# Mutating a nanobody against a putative Se/S carrier protein

The target is a putative Se/S carrier protein-like domain-containing protein from Tissierellia.

Target sequence: MIKEEFCVAVFNSTNHAIQGERILKDRNIKIKVIPTPREITASCGLSIRFDKNFLEEVLSCIQSTSLNIKGIYEIMRENGKRIVSKVY

Starting nanobody (both chains are numbered sequentially, with no antibody scheme): QVQLVESGGGSVQAGGSLRLSCAASGNTSGIRTYGWFRQAPGKEREGVAALNLLLGTTYYADSVKGRFTVSLDNAKNTVYLQMNSLKPEDTALYYCAAANYYVLKGNLDESQVDYWGQGTQVTVSA

Predicted starting complex, target first:
């Protein structure tokens, strides 16, 4: 059984993505900057991947910092099938 | 598929209390926000309360703030709206709502509601 779950934050601009990377790293959230997945419609080709377990911390950052995220998607892959759900 | 069934509506005198219940059934694992809406005769439907299931934060419309409380019994998949100090202007058809996304600030937007209940009538007499 192959199971993969993670979140992707998408942004309105490259500058917002760069700022987002800095803010999340300063909060000790393990992230990876990735090309925006094809399944997600976004204004910017850069996105931030993070583990689902950090979702609460990321949402709290949106409320308490200048973190400017267009949306957050959960991506699940099970048995080769990929499911994308907008969660924010 | 999710079904929402409201109960607990009825008639009460001004100053009274009612507790509305909304039982959620089906595949509820995707629900991220619950909300309550109401529609008074001749008026547009308005958001009353919302509950973010991850953060536990709540939102209330100004007209009900301090009088209404939204809560969740996770074991029963049941959302409650406790309504205290009821006024005649609270008379409306009340709807339970659920969304597949989180609301961080402000009320749940009607256009983003994924599941609606059938509504339960609340009538507050002077």
């Amino acid at each position: 059984m192959i199971k993969e779950e993670f979140c992707v934050a998408v942004f309105n601009s490259t500058n917002h993505a760069i700022q987002g990377e800095r803010i999340l790293k300063d909060r000790n959230i393990k992230i990876k900057v990735i090309p925006t997945p094809r399944e997600i419609t976004a204004s910017c080709g850069l996105s931030i991947r993070f583990d689902k377990n950090f979702l609460e911390e990321v949402l709290s950052c949106i409320q308490s910092t200048s973190l400017n995220i267009k949306g957050i998607y959960e991506i699940m892959r099970e048995n080769g099938k990929r499911i994308v759900s907008k969660v924010y | 598929q999710v079904q929402l069934v409201e109960s607990g509506g009825g008639s009460v005198q001004a100053g009274g209390s009612l507790r509305l219940s909304c039982a959620a059934s089906g595949n509820t694992s995707g629900i991220r926000t619950y909300g309550w809406f109401r529609q008074a005769p001749g008026k547009e439907r308005e958001g009353v309360a919302a509950l973010n299931l991850l953060l536990g934060t709540t939102y209330y419309a100004d007209s009900v703030k301090g009088r209404f409380t939204v809560s969740l019994d996770n074991a029963k998949n049941t959302v409650y709206l406790q309504m205290n100090s009821l006024k005649p202007e609270d008379t409306a058809l009340y709807y339970c709502a659920a969304a597949n996304y989180y609301v961080l600030k402000g009320n749940l937007d009607e256009s983003q509601v994924d599941y609606w209940g059938q509504g339960t009538q609340v009538t507050v007499s002077a």

All structures and binding outcomes here are computed predictions, not measurements.

## Design 1

Q: In the binder's CDR3 loop, Y101 rests on V87, part of a target strand. How does Y to I at position 101 look for binding?

A: Promising: predicted binding improves, and this becomes the parent sequence for further mutations. I101 touches the target's K86 as well as V87, and binder K105 picks up target I62. A compact, branched hydrophobic group probably fits this strand better than a ring.

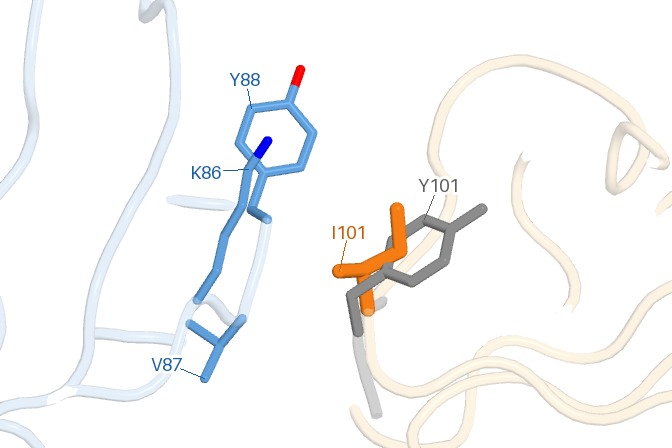
Y to I at position 101 near target K86, V87 and Y88, with the old side chain gray, the new one orange and target residues blue. Each close-up shows one of several predicted models, with close polar atoms joined by dashes; the text follows the consensus of the predictions, so the two can differ.

## Design 2

Q: Binder R32, in CDR1, starts out touching target V87 and forming a salt bridge with E74. Binder L104, in CDR3, sits against target L59, I62, Q63 and Y88. Does R to P at position 32 with L to F at 104 improve binding, or is it a liability?

A: It's a serious predicted liability, and no reliable binding pose emerges. Proline removes a charge and restricts the backbone, while phenylalanine adds bulk. Either could be responsible.

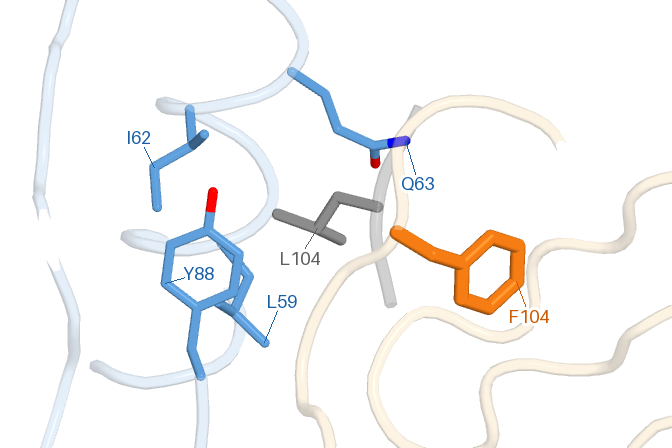
L to F at position 104, overlaid on the earlier pose, with target L59, I62, Q63 and Y88.

## Design 3

Q: Binder L55, in CDR2, lies on E56 and L59 of a target helix. Binder Y102 touches target L59 and V87, forming a backbone-to-backbone hydrogen bond with the latter. Gain, loss or no change from L to H at position 55 with Y to I at 102?

A: A large predicted loss. The binder cannot be placed with confidence, though both mutations may weaken the hydrophobic cover over target L59.

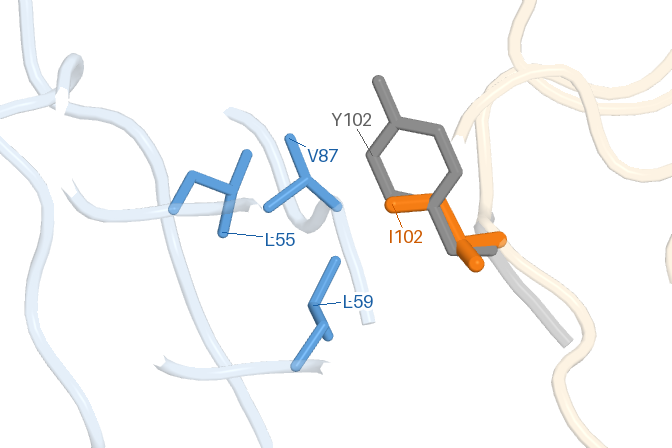
Y to I at position 102, with target L55, L59 and V87.

## Design 4

Q: Binder L54, in CDR2, touches the target's L55 and E56, while L104 lies between the target helix and Y88. May I ask whether L to Y at position 54 with L to W at 104 is bad news for binding?

A: Yes, the prediction is very bad news, with no dependable pose. Large rings may crowd sites that accommodate leucine.

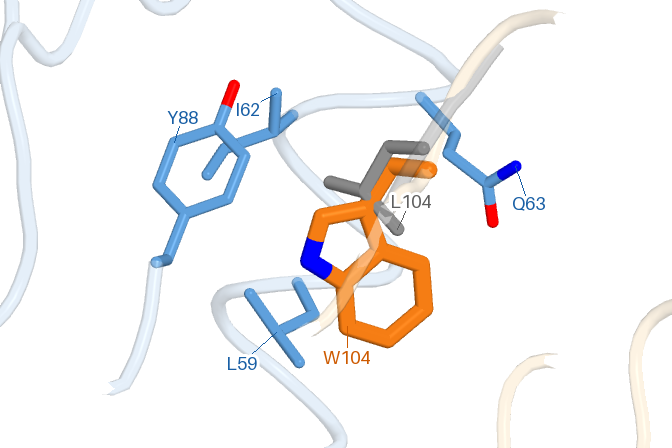
L to W at position 104, overlaid on the earlier pose, with target L59, I62, Q63 and Y88.

## Design 5

Q: Take the same two helix-facing leucines. Does L to D at position 54 with L to I at 104 represent an improvement in binding?

A: No, a steep predicted regression, again without a trustworthy pose. Aspartate could repel target E56, and isoleucine branches closer to the backbone than leucine, which may spoil the fit.

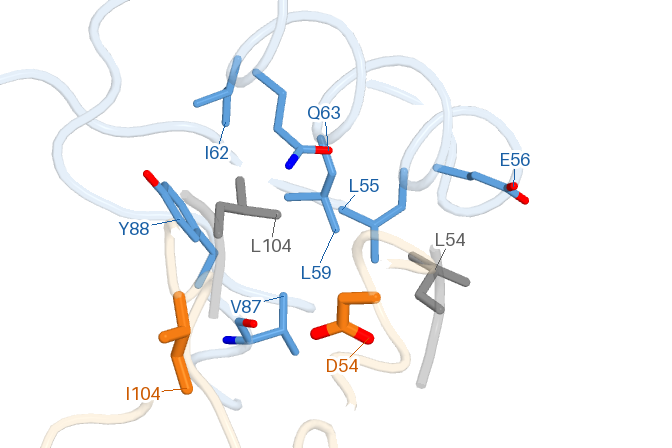
L to D at position 54 and L to I at 104, overlaid on the earlier pose, with target L55, E56, L59, I62, Q63, V87 and Y88.

## Design 6

Q: Neither binder T33 in CDR1 nor A99 in CDR3 touches the target consistently. Is T to S at position 33 with A to F at 99 better, worse or a tie?

A: Better, in the prediction, and both mutations join the parent sequence. Neither new residue makes lasting target contact, so contacts don't explain the gain. The pair might help shape the loops.

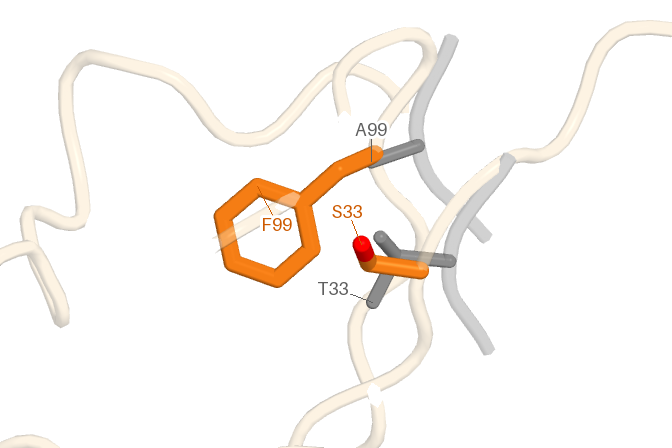
T to S at position 33 and A to F at 99, with no target residue near enough to show.

## Design 7

Q: In this parent sequence, binder R32 touches target V87, and L104 touches L59, I62 and Y88. How does R to L at position 32 with L to V at 104 look for binding?

A: Poor; predicted binding deteriorates sharply. L32 still meets V87, while V104 keeps I62 and Y88 but trades L59 for Q63. Valine may be too short, although the lost arginine could also matter.

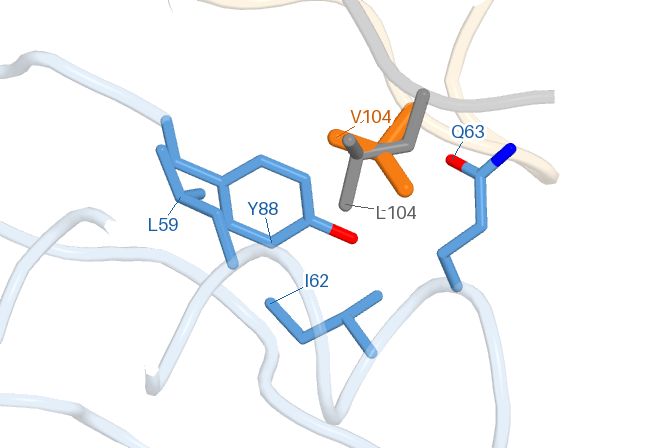
L to V at position 104, with target L59, I62, Q63 and Y88.

## Design 8

Q: Binder L55 and Y102 both cover target L59. Does L to P at position 55 with Y to K at 102 improve binding, or is it a liability?

A: It's a major predicted liability, leaving no credible pose. Proline may distort CDR2, and lysine would bring a charge to a hydrophobic patch.

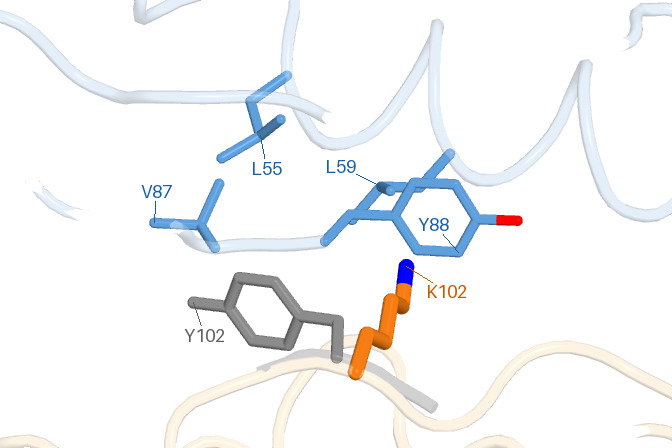
Y to K at position 102, overlaid on the earlier pose, with target L55, L59, V87 and Y88.

## Design 9

Q: Binder L104 nestles among target L59, I62 and Y88. Gain, loss or no change from L to F at position 104 alone?

A: A heavy predicted loss. F104 touches L59, Q63 and Y88 but gives up I62. This mutation is damaging by itself, which suggests the site needs leucine's shape as well as its hydrophobicity.

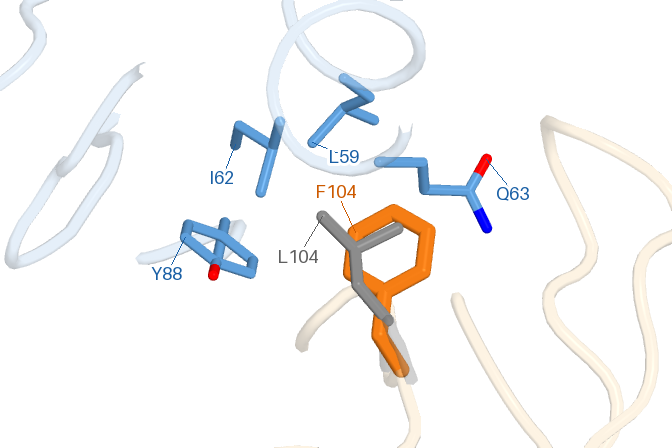
L to F at position 104, with target L59, I62, Q63 and Y88.

## Design 10

Q: In the binder's CDR3, K105 grazes target Q63 and N107 grazes Y88. Is K to S at position 105 with N to Y at 107 bad news for binding?

A: Yes, predicted binding falls. S105 still brushes Q63, but Y107 has no stable target contact. Losing the light touch on Y88 may contribute, as may losing lysine's charge.

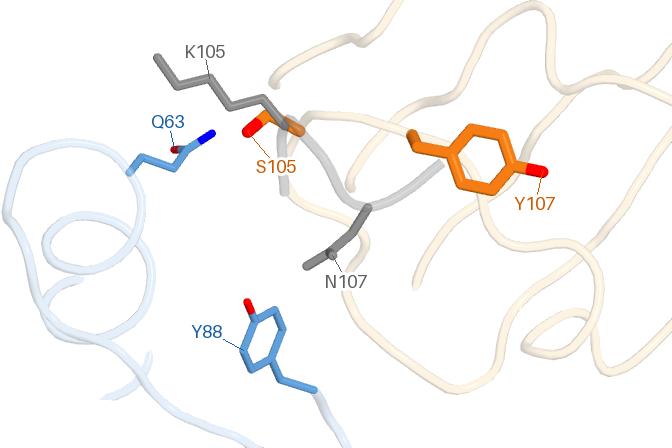
K to S at position 105 and N to Y at 107, with target Q63 and Y88.

## Design 11

Q: Binder Q112, late in CDR3, has no regular contact with the target. Does Q to N at position 112 represent an improvement in binding?

A: Yes, a predicted improvement, and it enters the parent sequence. N112 just reaches target K86. So faint a contact explains little, and the shorter amide may instead help the loop settle.

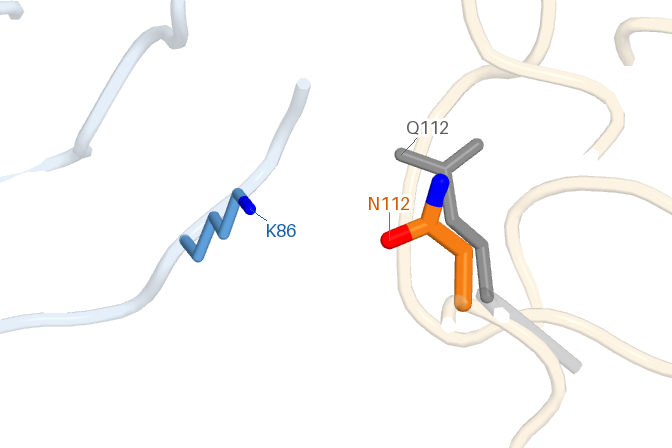
Q to N at position 112, with target K86.

## Design 12

Q: Binder L55 touches target E56 and L59, and N107 now rests on Y88. Is L to T at position 55 with N to V at 107 better, worse or a tie?

A: Much worse, by prediction. T55 keeps E56 but loses L59, and V107 loses its hold on Y88. Binder Y102 gains target L55, but that apparently cannot offset thinner packing on both helix and strand.

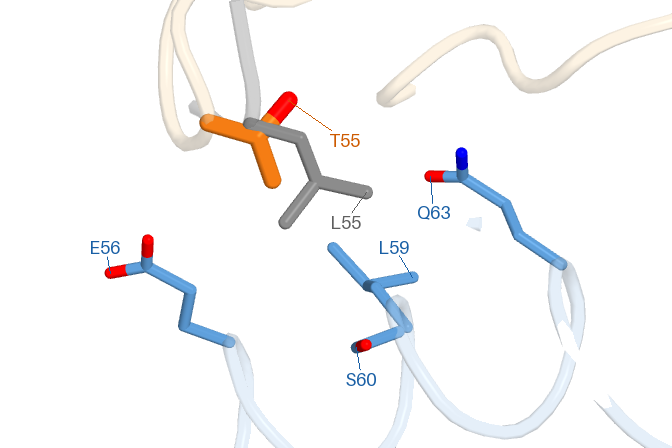
L to T at position 55, with target E56, L59, S60 and Q63.

## Design 13

Q: Binder I101 now spans target K86, V87 and Y88. How does I to N at position 101 look for binding?

A: Poor; predicted binding drops steeply. N101 retains only V87, although binder K105 gains target Q63. Asparagine is near isoleucine in size but polar, so hydrophobic packing along the strand probably matters.

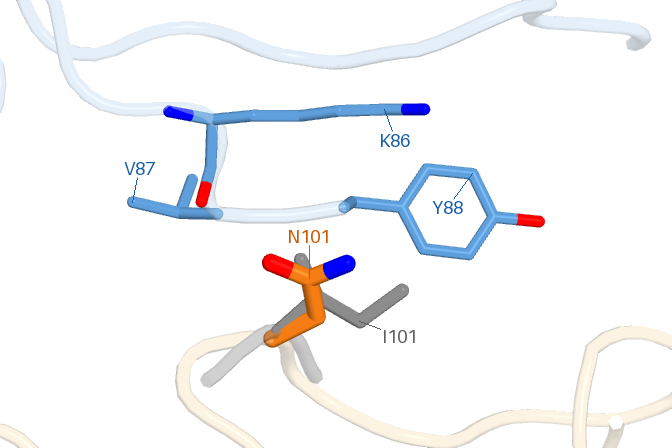
I to N at position 101, with target K86, V87 and Y88.

## Design 14

Q: In CDR2, binder L54 touches target L55 and E56, while T57 sits against Q63 and hydrogen bonds to it. Does L to F at position 54 with T to G at 57 improve binding, or is it a liability?

A: It's a severe predicted liability. F54 moves onto E56 and L59, and G57 only skims Q63. Binder L55 loses E56 and L59, and Y102 loses its packing against V87. The ring may displace its neighbors, or glycine may loosen the loop.

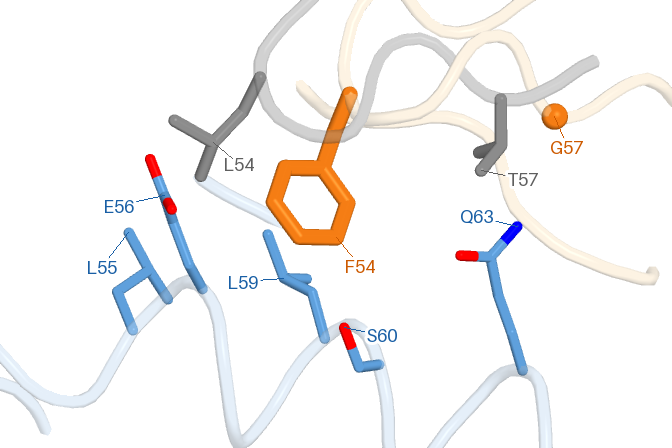
L to F at position 54 and T to G at 57, with target L55, E56, L59, S60 and Q63.

## Design 15

Q: Binder N100 brushes target K86, and I101 covers K86, V87 and Y88. Gain, loss or no change from N to L at position 100 with I to Y at 101?

A: A large predicted loss. L100 only grazes K86 and V87, Y101 keeps V87 and Y88 but loses K86, and binder K105 gains Q63. This fits the preference for isoleucine in design 1, though L100 may share the blame.

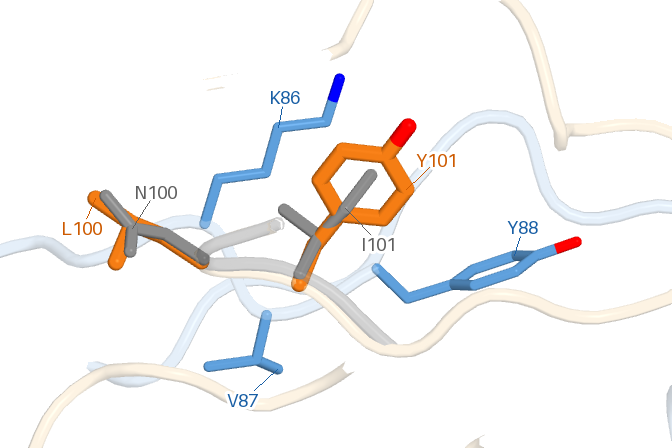
N to L at position 100 and I to Y at 101, with target K86, V87 and Y88.

## Design 16

Q: Binder T57 hydrogen bonds to target Q63, while L108 in CDR3 has no persistent target contact. May I ask whether T to S at position 57 with L to F at 108 is bad news for binding?

A: No, the prediction is good news, and both mutations enter the parent sequence. S57 only brushes Q63, so the hydrogen bond seems dispensable. F108 makes no lasting target contact, but binder Y102 gains target L55. The loops may shift subtly, though neither mutation can take sole credit.

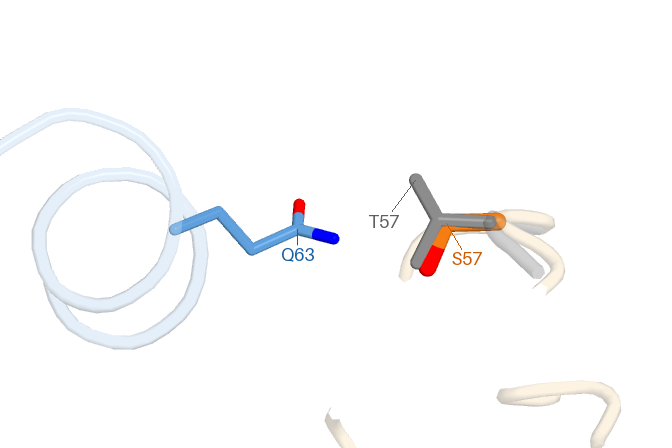
T to S at position 57, with target Q63.

## Design 17

Q: Binder N100 skims target K86, and Y102 touches L55, L59 and V87, with its backbone bonded to V87. Does N to R at position 100 with Y to F at 102 represent an improvement in binding?

A: No; predicted binding is about the same, and the parent sequence stays. R100 still skims K86, and F102 keeps all of tyrosine's contacts, suggesting that the hydroxyl adds little.

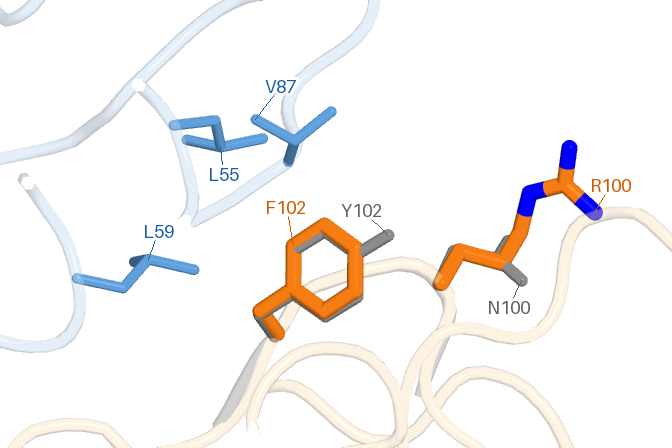
N to R at position 100 and Y to F at 102, with target L55, L59 and V87.

## What this target wants

Design 16 is the best overall, with a confidently modelled interface and far better predicted binding than the start. It carries S33, S57, F99, I101, F108 and N112.

Final sequence: QVQLVESGGGSVQAGGSLRLSCAASGNTSGIRSYGWFRQAPGKEREGVAALNLLLGSTYYADSVKGRFTVSLDNAKNTVYLQMNSLKPEDTALYYCAAFNIYVLKGNFDESNVDYWGQGTQVTVSA

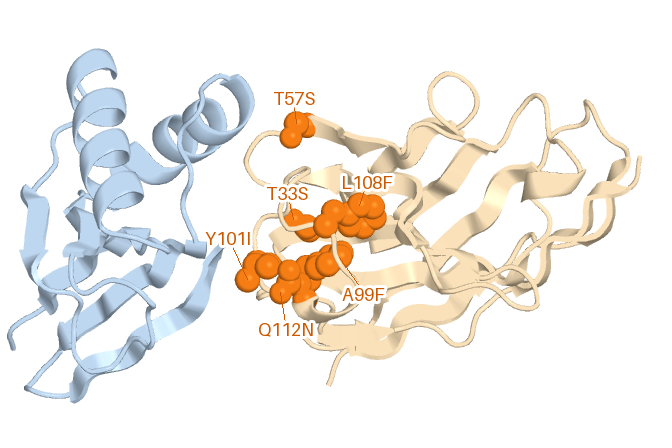
The final complex, with the target pale blue, the binder pale orange and mutated side chains as orange spheres.

The predictions favor hydrophobic packing across the target's helix, from L55 to Q63, and its strand, from K86 to Y88. On the binder, that means leucines at 54 and 55 against the helix, isoleucine at 101 along the strand, and leucine at 104 against I62, Q63 and Y88. Position 102 suits tyrosine or phenylalanine, which bridge helix and strand while the backbone bonds to V87. R32 on V87 and N107 on Y88 look worth keeping, though neither is tested alone.

The clearest things to avoid are phenylalanine at 104 and asparagine or tyrosine at 101. Paired mutations also argue against other replacements for the three leucines and against losing the ring at 102. Changes with little direct contact can still improve predicted binding, perhaps by supporting the loops that carry the interface.